The target is a DUF424 domain-containing protein from an unclassified Candidatus Bathyarchaeota archaeon. The modelled site covered several β-strands and their flanking helices and loops, and the binder was an antibody Fv.

Target sequence: MSEVYLRTSKHGRDTLVAVCDAELLGQTLKGGRVPFKVSEEFYKGIPGNIEEAIEAMHHATICNLVGKRIVEAAIDKKLVHSKAVIYFGDTPHAQIVKL

Starting Fv: VH: QITLKESGPTLVKPTQTLTLTCTFSGFSLSEYVVVMSWIRQPPGKALEWLASIYLDDGYANNPSLKSRLTVTKDTSKNQVVLTMTNMDPVDTATYYCARLTYGGQGVYLFDIWGQGTLVTVSS VL: DIQMTQSPSSLSTSVGDRVTITCRASQDIFFALAWYQQKPGKAPKLLIYAADNLQSGVASRFSGSGSGTDFTFTISSLQPEDVATYFCQQTLVRPYTFGQGTKLEIK

Predicted structure:
Amino acid sequence: MSEVYLRTSKHGRDTLVAVCDAELLGQTLKGGRVPFKVSEEFYKGIPGNIEEAIEAMHHATICNLVGKRIVEAAIDKKLVHSKAVIYFGDTPHAQIVKL
Amino acid sequence: QITLKESGPTLVKPTQTLTLTCTFSGFSLSEYVVVMSWIRQPPGKALEWLASIYLDDGYANNPSLKSRLTVTKDTSKNQVVLTMTNMDPVDTATYYCARLTYGGQGVYLFDIWGQGTLVTVSS
Amino acid sequence: DIQMTQSPSSLSTSVGDRVTITCRASQDIFFALAWYQQKPGKAPKLLIYAADNLQSGVASRFSGSGSGTDFTFTISSLQPEDVATYFCQQTLVRPYTFGQGTKLEIK
Repeated sequence: MSEVYLRTSKHGRDTLVAVCDAELLGQTLKGGRVPFKVSEEFYKGIPGNIEEAIEAMHHATICNLVGKRIVEAAIDKKLVHSKAVIYFGDTPHAQIVKL
Repeated sequence: QITLKESGPTLVKPTQTLTLTCTFSGFSLSEYVVVMSWIRQPPGKALEWLASIYLDDGYANNPSLKSRLTVTKDTSKNQVVLTMTNMDPVDTATYYCARLTYGGQGVYLFDIWGQGTLVTVSS
Repeated sequence: DIQMTQSPSSLSTSVGDRVTITCRASQDIFFALAWYQQKPGKAPKLLIYAADNLQSGVASRFSGSGSGTDFTFTISSLQPEDVATYFCQQTLVRPYTFGQGTKLEIK
């Protein structure tokens, strides 16, 4: 059973890694400033586990994460500062832009 | 109420270094996932993103300006400072500071802008 | 870098008319597009973000649509106070880039 969906794409000099907790794909998250759609065109890449997503994030210049599993793991690995997290109800979301 | 105000010289000679200060109120850099940014607009031309400074003192600048730009912050004074070396007449523009905030869904947006300050570079 | 191209570069129309401005990105930016209004001598004001979300406090006559590379900004019924230059911007990747602007005037 996959834990996440992981999508890697290149945009100029940036490598974008988009990760969502698997059960969130296709949902519209509420409870934030505006509704947040976990769109398949942005997040539906390959199914994977947290360890694979963390490895992909190390090679990315931009990371976009949605879901408790991936965001908590990224905080544990110090890839995301906890103050950078936005919440939609209980669901965390973060985007990291590496220098 | 959130406000941003740019200050610094309005006239600079070619080759000189420009230093602009953005003073803000109504929020703290340590409290929010907020990025302070510098944007300029030459007369009659498009806006150009210059640089942003992040919570952890990292900053990114527009690669077209390479190492000419430095951005620093002073959290005790609620200030962000842009330094731009080797000024040239083509750098004549209105310089804005702006708050870059994350709107979700992969979108950053400049939600609060200062009034801007015109900097003229001429001999 | 991602180039943002607006059309038209200027537009003159009448109060009450529907206004449409387009913006094209040189590569896929999904929905990572914002629209700004700038009146002469003033800083830009954010109107639309994430392609189609209206910023708080912005009049409902403004709207946006599109995704990928092609985006549209619409004023459903032009008002006198809408005379301004309008810019699109992508924020998917650095450098963040702006369209060249569309100057809107009333006949």

Nothing here was measured: the structures were predicted, and each substitution's effect was inferred from the computed interface. Numbering runs sequentially along each chain rather than following an antibody scheme.

The first design was heavy-chain Q105P in CDR-H3, where the glutamine had rested against target Phe36 and hydrogen-bonded to the Pro35 backbone. Following Q105P, the complex showed unchanged predicted binding. Proline settled among target Phe36, Phe42, Tyr43, Asn64 and His93, so extra packing may have offset the lost bond. The starting Fv remained the current lead.

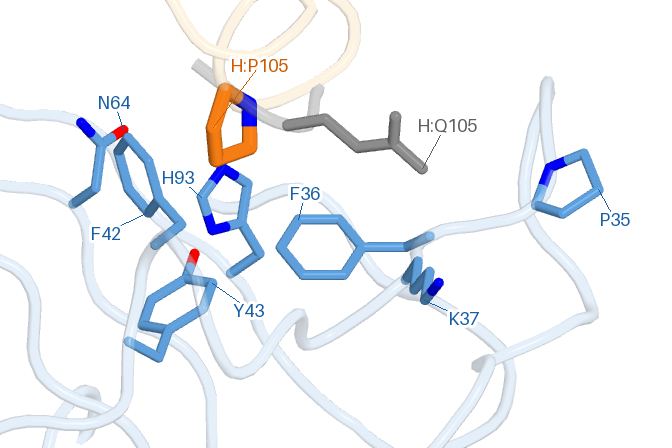
Heavy-chain Q105P, with the old side chain gray, the new one orange, and target residues including Phe36, Phe42 and Tyr43 blue. Throughout, dashed lines are the polar contacts of just the one model drawn; the text goes by what most predictions agree on, which may be fewer bonds.

Light-chain D28E lengthened a CDR-L1 residue whose backbone hydrogen-bonded to target His11. The takeaway was that modelled binding held steady. The bond survived, as one might expect of a main-chain contact.

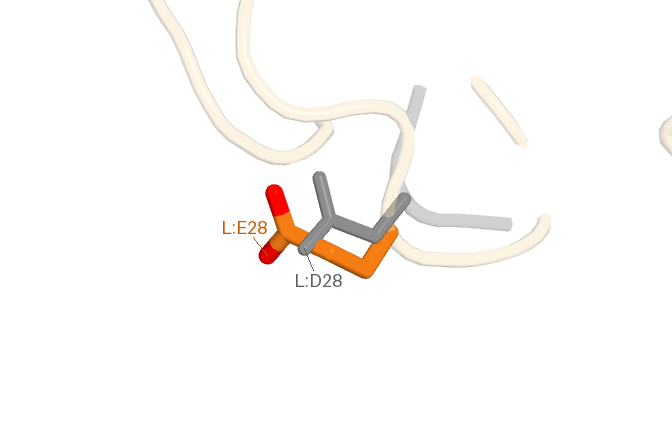
Light-chain D28E, with no target residue near enough to draw.

Heavy-chain G106H added a ring where a CDR-H3 glycine had only grazed target Asn64 and Gln95. Predicted affinity stayed level with the current lead. Histidine reached target Phe42 while light-chain Val93 lost target Ile62, possibly an even trade.

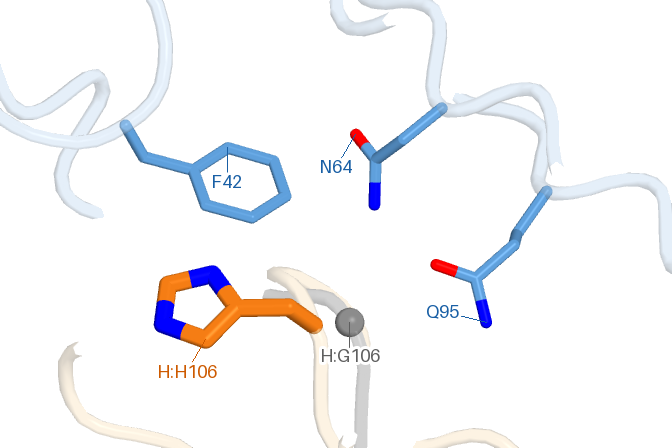
Heavy-chain G106H with target Phe42, Asn64 and Gln95.

Heavy-chain Y102H/L109I came with light-chain N53S. Only the tyrosine had engaged the target, lying against Ile86, His93 and Gln95 and hydrogen-bonding to His93. The computed affinity roughly equalled that of the current lead. The new histidine met target Ile86 and Phe88 but lacked the bond. Added packing from heavy-chain Val33 and Tyr54 may have compensated, though the substitutions' effects could not be separated.

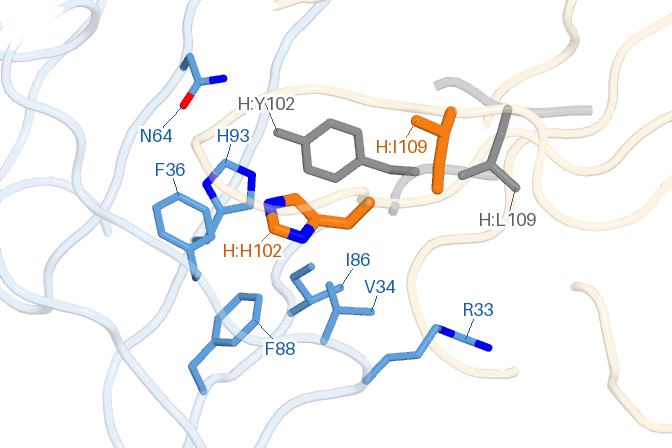
Heavy-chain Y102H/L109I with target residues including Ile86, Phe88 and His93.

Heavy-chain V35L enlarged a CDR-H1 residue with no consistent target contact. This variant was predicted to gain affinity and became the current lead. Leucine made no stable contact either, but heavy-chain Gln105 moved its hydrogen bond from the backbone of target Pro35 to that of Lys37 and packed there too. That suggested an indirect effect on how CDR-H3 sat.

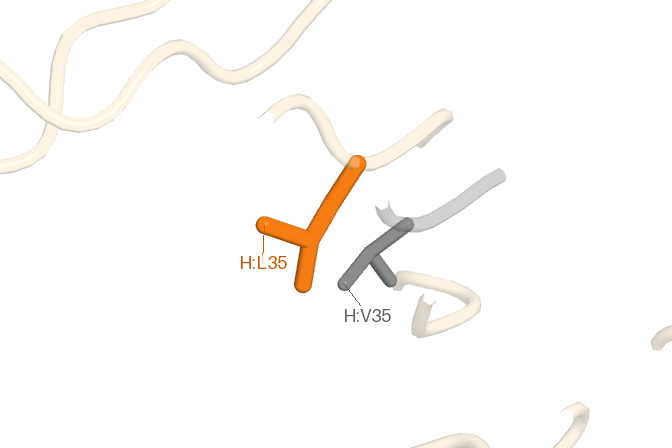
Heavy-chain V35L, with no target residue within drawing range.

Light-chain V93L altered a CDR-L3 residue nestled against target His11 and Asp14. With it, the modelled complex showed impaired binding. Leucine kept both partners, but neighbouring light-chain Arg94 lost its packing on target Val97 and its hydrogen bonds to Asp14 and Lys98. The extra bulk probably nudged the loop.

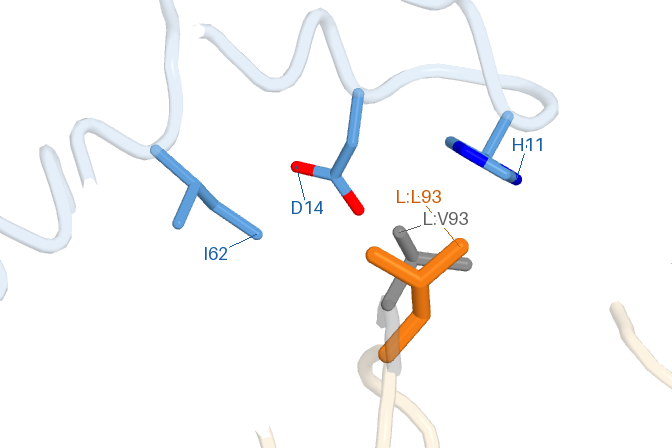
Light-chain V93L with target His11, Asp14 and Ile62.

Heavy-chain Y54R replaced a CDR-H2 ring that lay on target Val97 and Leu99. Here, predicted binding held steady. Arginine only brushed Leu99, and light-chain Arg94 lost its salt bridge to target Asp14. Heavy-chain Tyr108 gained a hydrogen bond to target Gln95, but the contacts did not fully explain the tolerance.

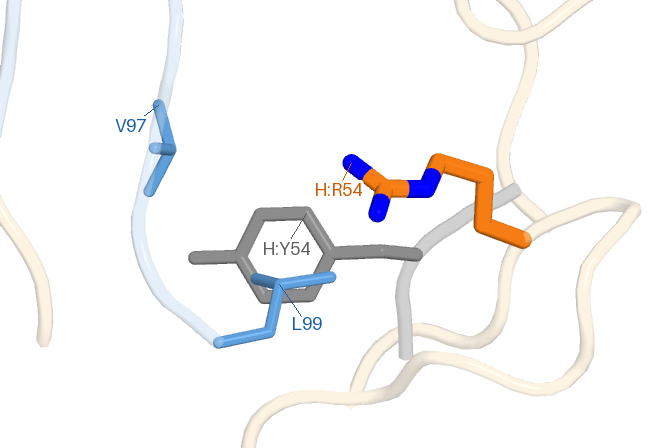
Heavy-chain Y54R with target Val97 and Leu99.

Light-chain F30L removed a CDR-L1 ring that spanned target Arg7, His11, Glu41 and Phe42. Relative to the current lead, computed affinity fell. Leucine retained only Glu41 and Phe42. A broad aromatic face suits arginine and histidine neighbours, and hydrophobicity alone apparently could not replace it.

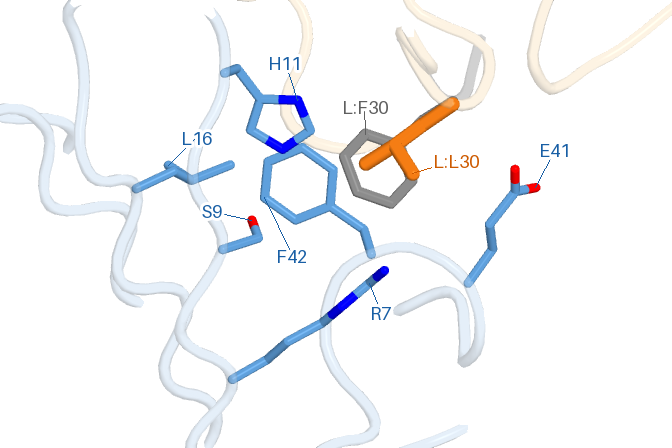
Light-chain F30L with target residues including Arg7, His11, Glu41 and Phe42.

Heavy-chain Y108H changed a CDR-H3 tyrosine that merely skimmed target Gln95 and Val97. Its expected affinity trailed that of the current lead. Histidine packed against Gln95, but heavy-chain Tyr102 lost a hydrogen bond to target Asn64, hinting that Tyr108 helped position the rest of the loop.

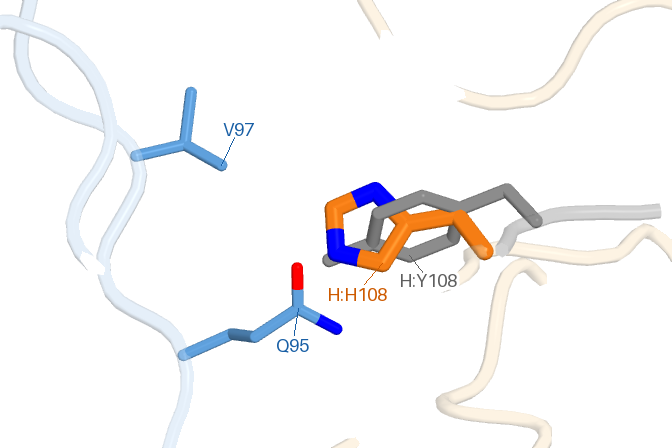
Heavy-chain Y108H with target Gln95 and Val97.

Heavy-chain Y108T put a small, branched residue in place of the same lightly engaged tyrosine. The variant was predicted to lose affinity. Threonine hardly reached target Gln95 and, despite new bonds elsewhere, heavy-chain Tyr102 let go of target Asn64 and His93. Both replacements thus disturbed Tyr102, consistent with a supporting role for Tyr108.

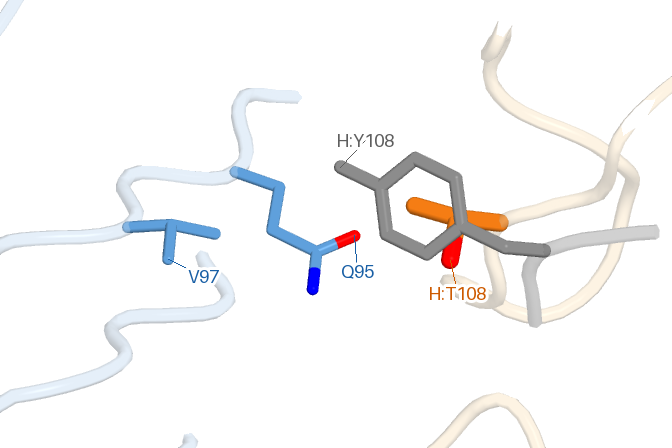
Heavy-chain Y108T with target Gln95 and Val97.

Light-chain F30Q placed a polar amide where the ring had met target Arg7, His11, Glu41 and Phe42. Following this substitution, predicted binding was severely impaired. The Fv adopted a different pose, with glutamine against target Phe36 and Phe42 and hydrogen-bonded to Tyr43 and Asn64. Together with F30L, this suggested that the ring anchored the original arrangement.

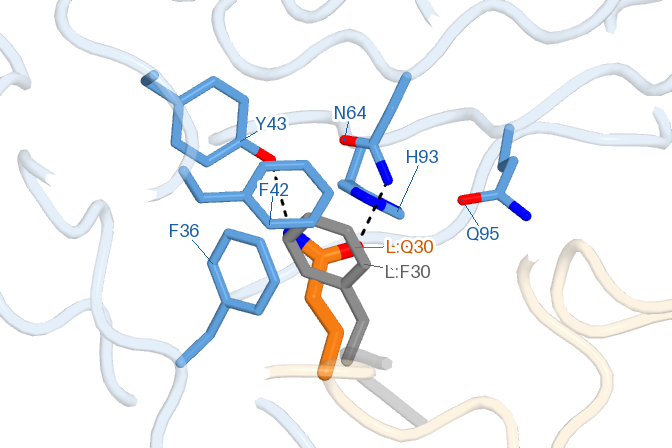
Light-chain F30Q, with the old binder laid onto the new pose, near target residues including Phe36, Phe42, Tyr43 and Asn64.

Heavy-chain T101L changed a CDR-H3 threonine in glancing contact with target Arg33. The upshot was that modelled binding improved, and T101L joined V35L in the current lead. Leucine also only grazed Arg33, and some packing elsewhere disappeared, so the contacts left the gain unexplained.

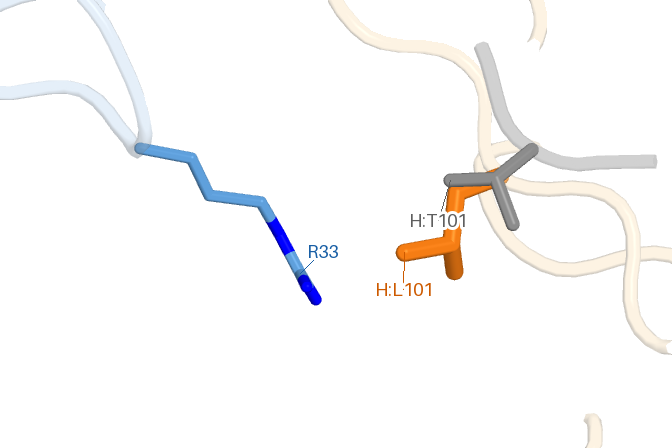
Heavy-chain T101L with target Arg33.

Heavy-chain L55W enlarged a CDR-H2 residue that had no lasting target contact. Predicted affinity stayed level, and the substitution was not kept. Tryptophan lay against target His81 and Lys83 while heavy-chain Tyr32 lost His81, so one ring may simply have taken over from another.

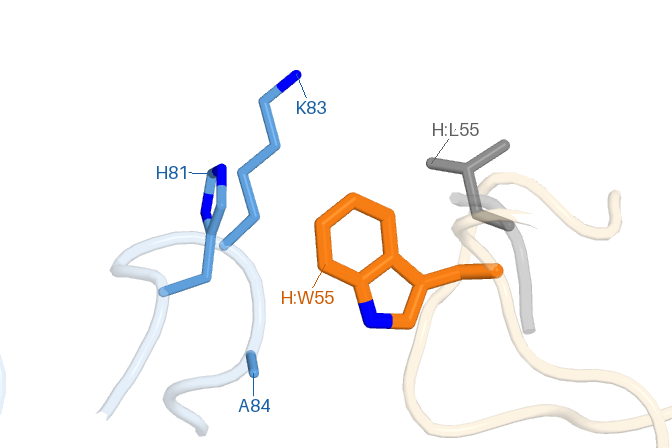
Heavy-chain L55W with target His81, Lys83 and Ala84.

Heavy-chain Y32L was combined with light-chain F30K/R94W. The tyrosine had covered target His81, Lys83 and Ala84, and the phenylalanine target His11, Glu41 and Phe42. The arginine had salt-bridged to target Asp14, touched Val97 and hydrogen-bonded to the Lys98 backbone. The computed affinity trailed that of the current lead by a wide margin. No reliable pose emerged, so no new contacts could be read. Changing several anchors at once was the likely cause, but no single substitution could be blamed.

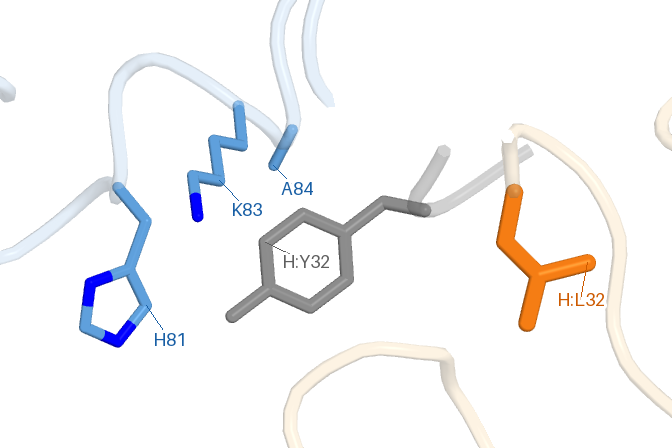
Heavy-chain Y32L, with the variant laid onto the earlier pose, beside target His81, Lys83 and Ala84.

Heavy-chain V33D introduced an acid where a CDR-H1 valine had touched target Ile86. The variant was expected to gain affinity and became the current lead. Aspartate kept Ile86 and formed a salt bridge with target Arg33, which also paired with heavy-chain Glu31 and packed against heavy-chain Leu101. Better charge complementarity around that arginine was the likely reason.

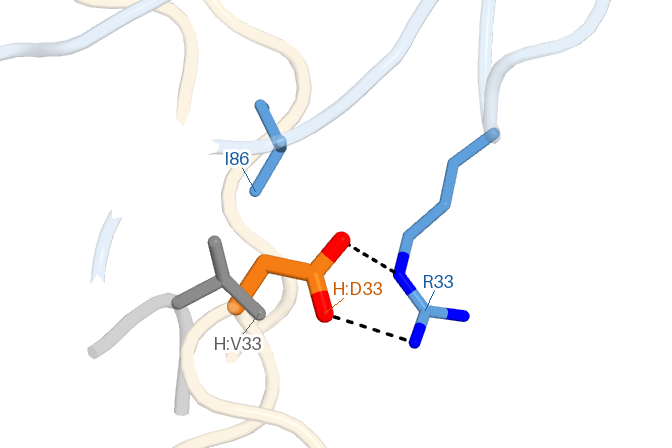
Heavy-chain V33D with target Arg33 and Ile86.

Heavy-chain E31G/G58K/Q105G changed all three of that chain's CDRs. Glu31 had salt-bridged to target Arg33, and Gly58 had made no regular contact. Gln105 had packed against target Phe36, Phe42 and Tyr43, with hydrogen bonds to Lys37 and His93. Following these substitutions, the complex showed improved predicted binding, and all were kept. Lys58 reached target Leu99, Gly31 made no stable contact, and Gly105 retained only the backbone bond to target His93. The lysine's aliphatic stem or glycine's backbone freedom may have helped, but neither was tested alone, and the contacts, mostly losses, did not settle it.

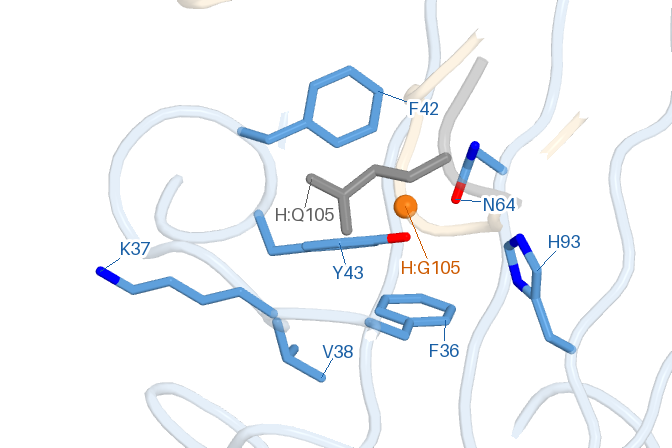
Heavy-chain Q105G with target residues including Phe36, Lys37, Phe42, Tyr43 and His93.

That design was the best overall, with predicted binding far better than the starting Fv's. It carried heavy-chain E31G/V33D/V35L/G58K/T101L/Q105G and an unchanged light chain.

Final Fv: VH: QITLKESGPTLVKPTQTLTLTCTFSGFSLSGYDVLMSWIRQPPGKALEWLASIYLDDKYANNPSLKSRLTVTKDTSKNQVVLTMTNMDPVDTATYYCARLLYGGGGVYLFDIWGQGTLVTVSS VL: DIQMTQSPSSLSTSVGDRVTITCRASQDIFFALAWYQQKPGKAPKLLIYAADNLQSGVASRFSGSGSGTDFTFTISSLQPEDVATYFCQQTLVRPYTFGQGTKLEIK

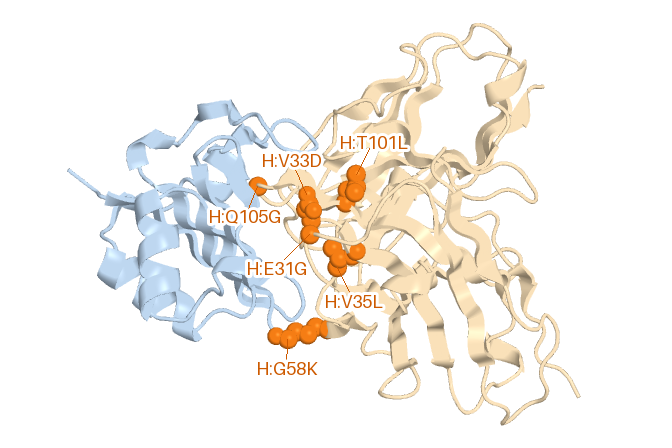
The whole final complex, with the target pale blue, the binder pale orange, and side chains that differ from the start as orange spheres.

For this target, the predictions favored an aromatic ring at light-chain position 30, facing target Arg7, His11, Glu41 and Phe42. They also preferred compact valine to leucine at light-chain 93, beside target His11 and Asp14. On the heavy chain, they favored aspartate at 33 to pair with target Arg33, leucines at 35 and 101, and tyrosine at 108 near target Gln95. Heavy-chain Tyr102 engaged the target's strands at Asn64, Ile86, His93 and Gln95, although histidine was tolerated there in one combination. Heavy-chain 54 accepted arginine, and 105 did not need its glutamine side chain.

The predictions argued against removing the light-chain Phe30 ring, whether alone or together with heavy-chain Tyr32 and light-chain Arg94, and against enlarging light-chain Val93 or shrinking heavy-chain Tyr108. Adding rings at heavy-chain 55 or 106 brought new contacts but no computed gain in affinity.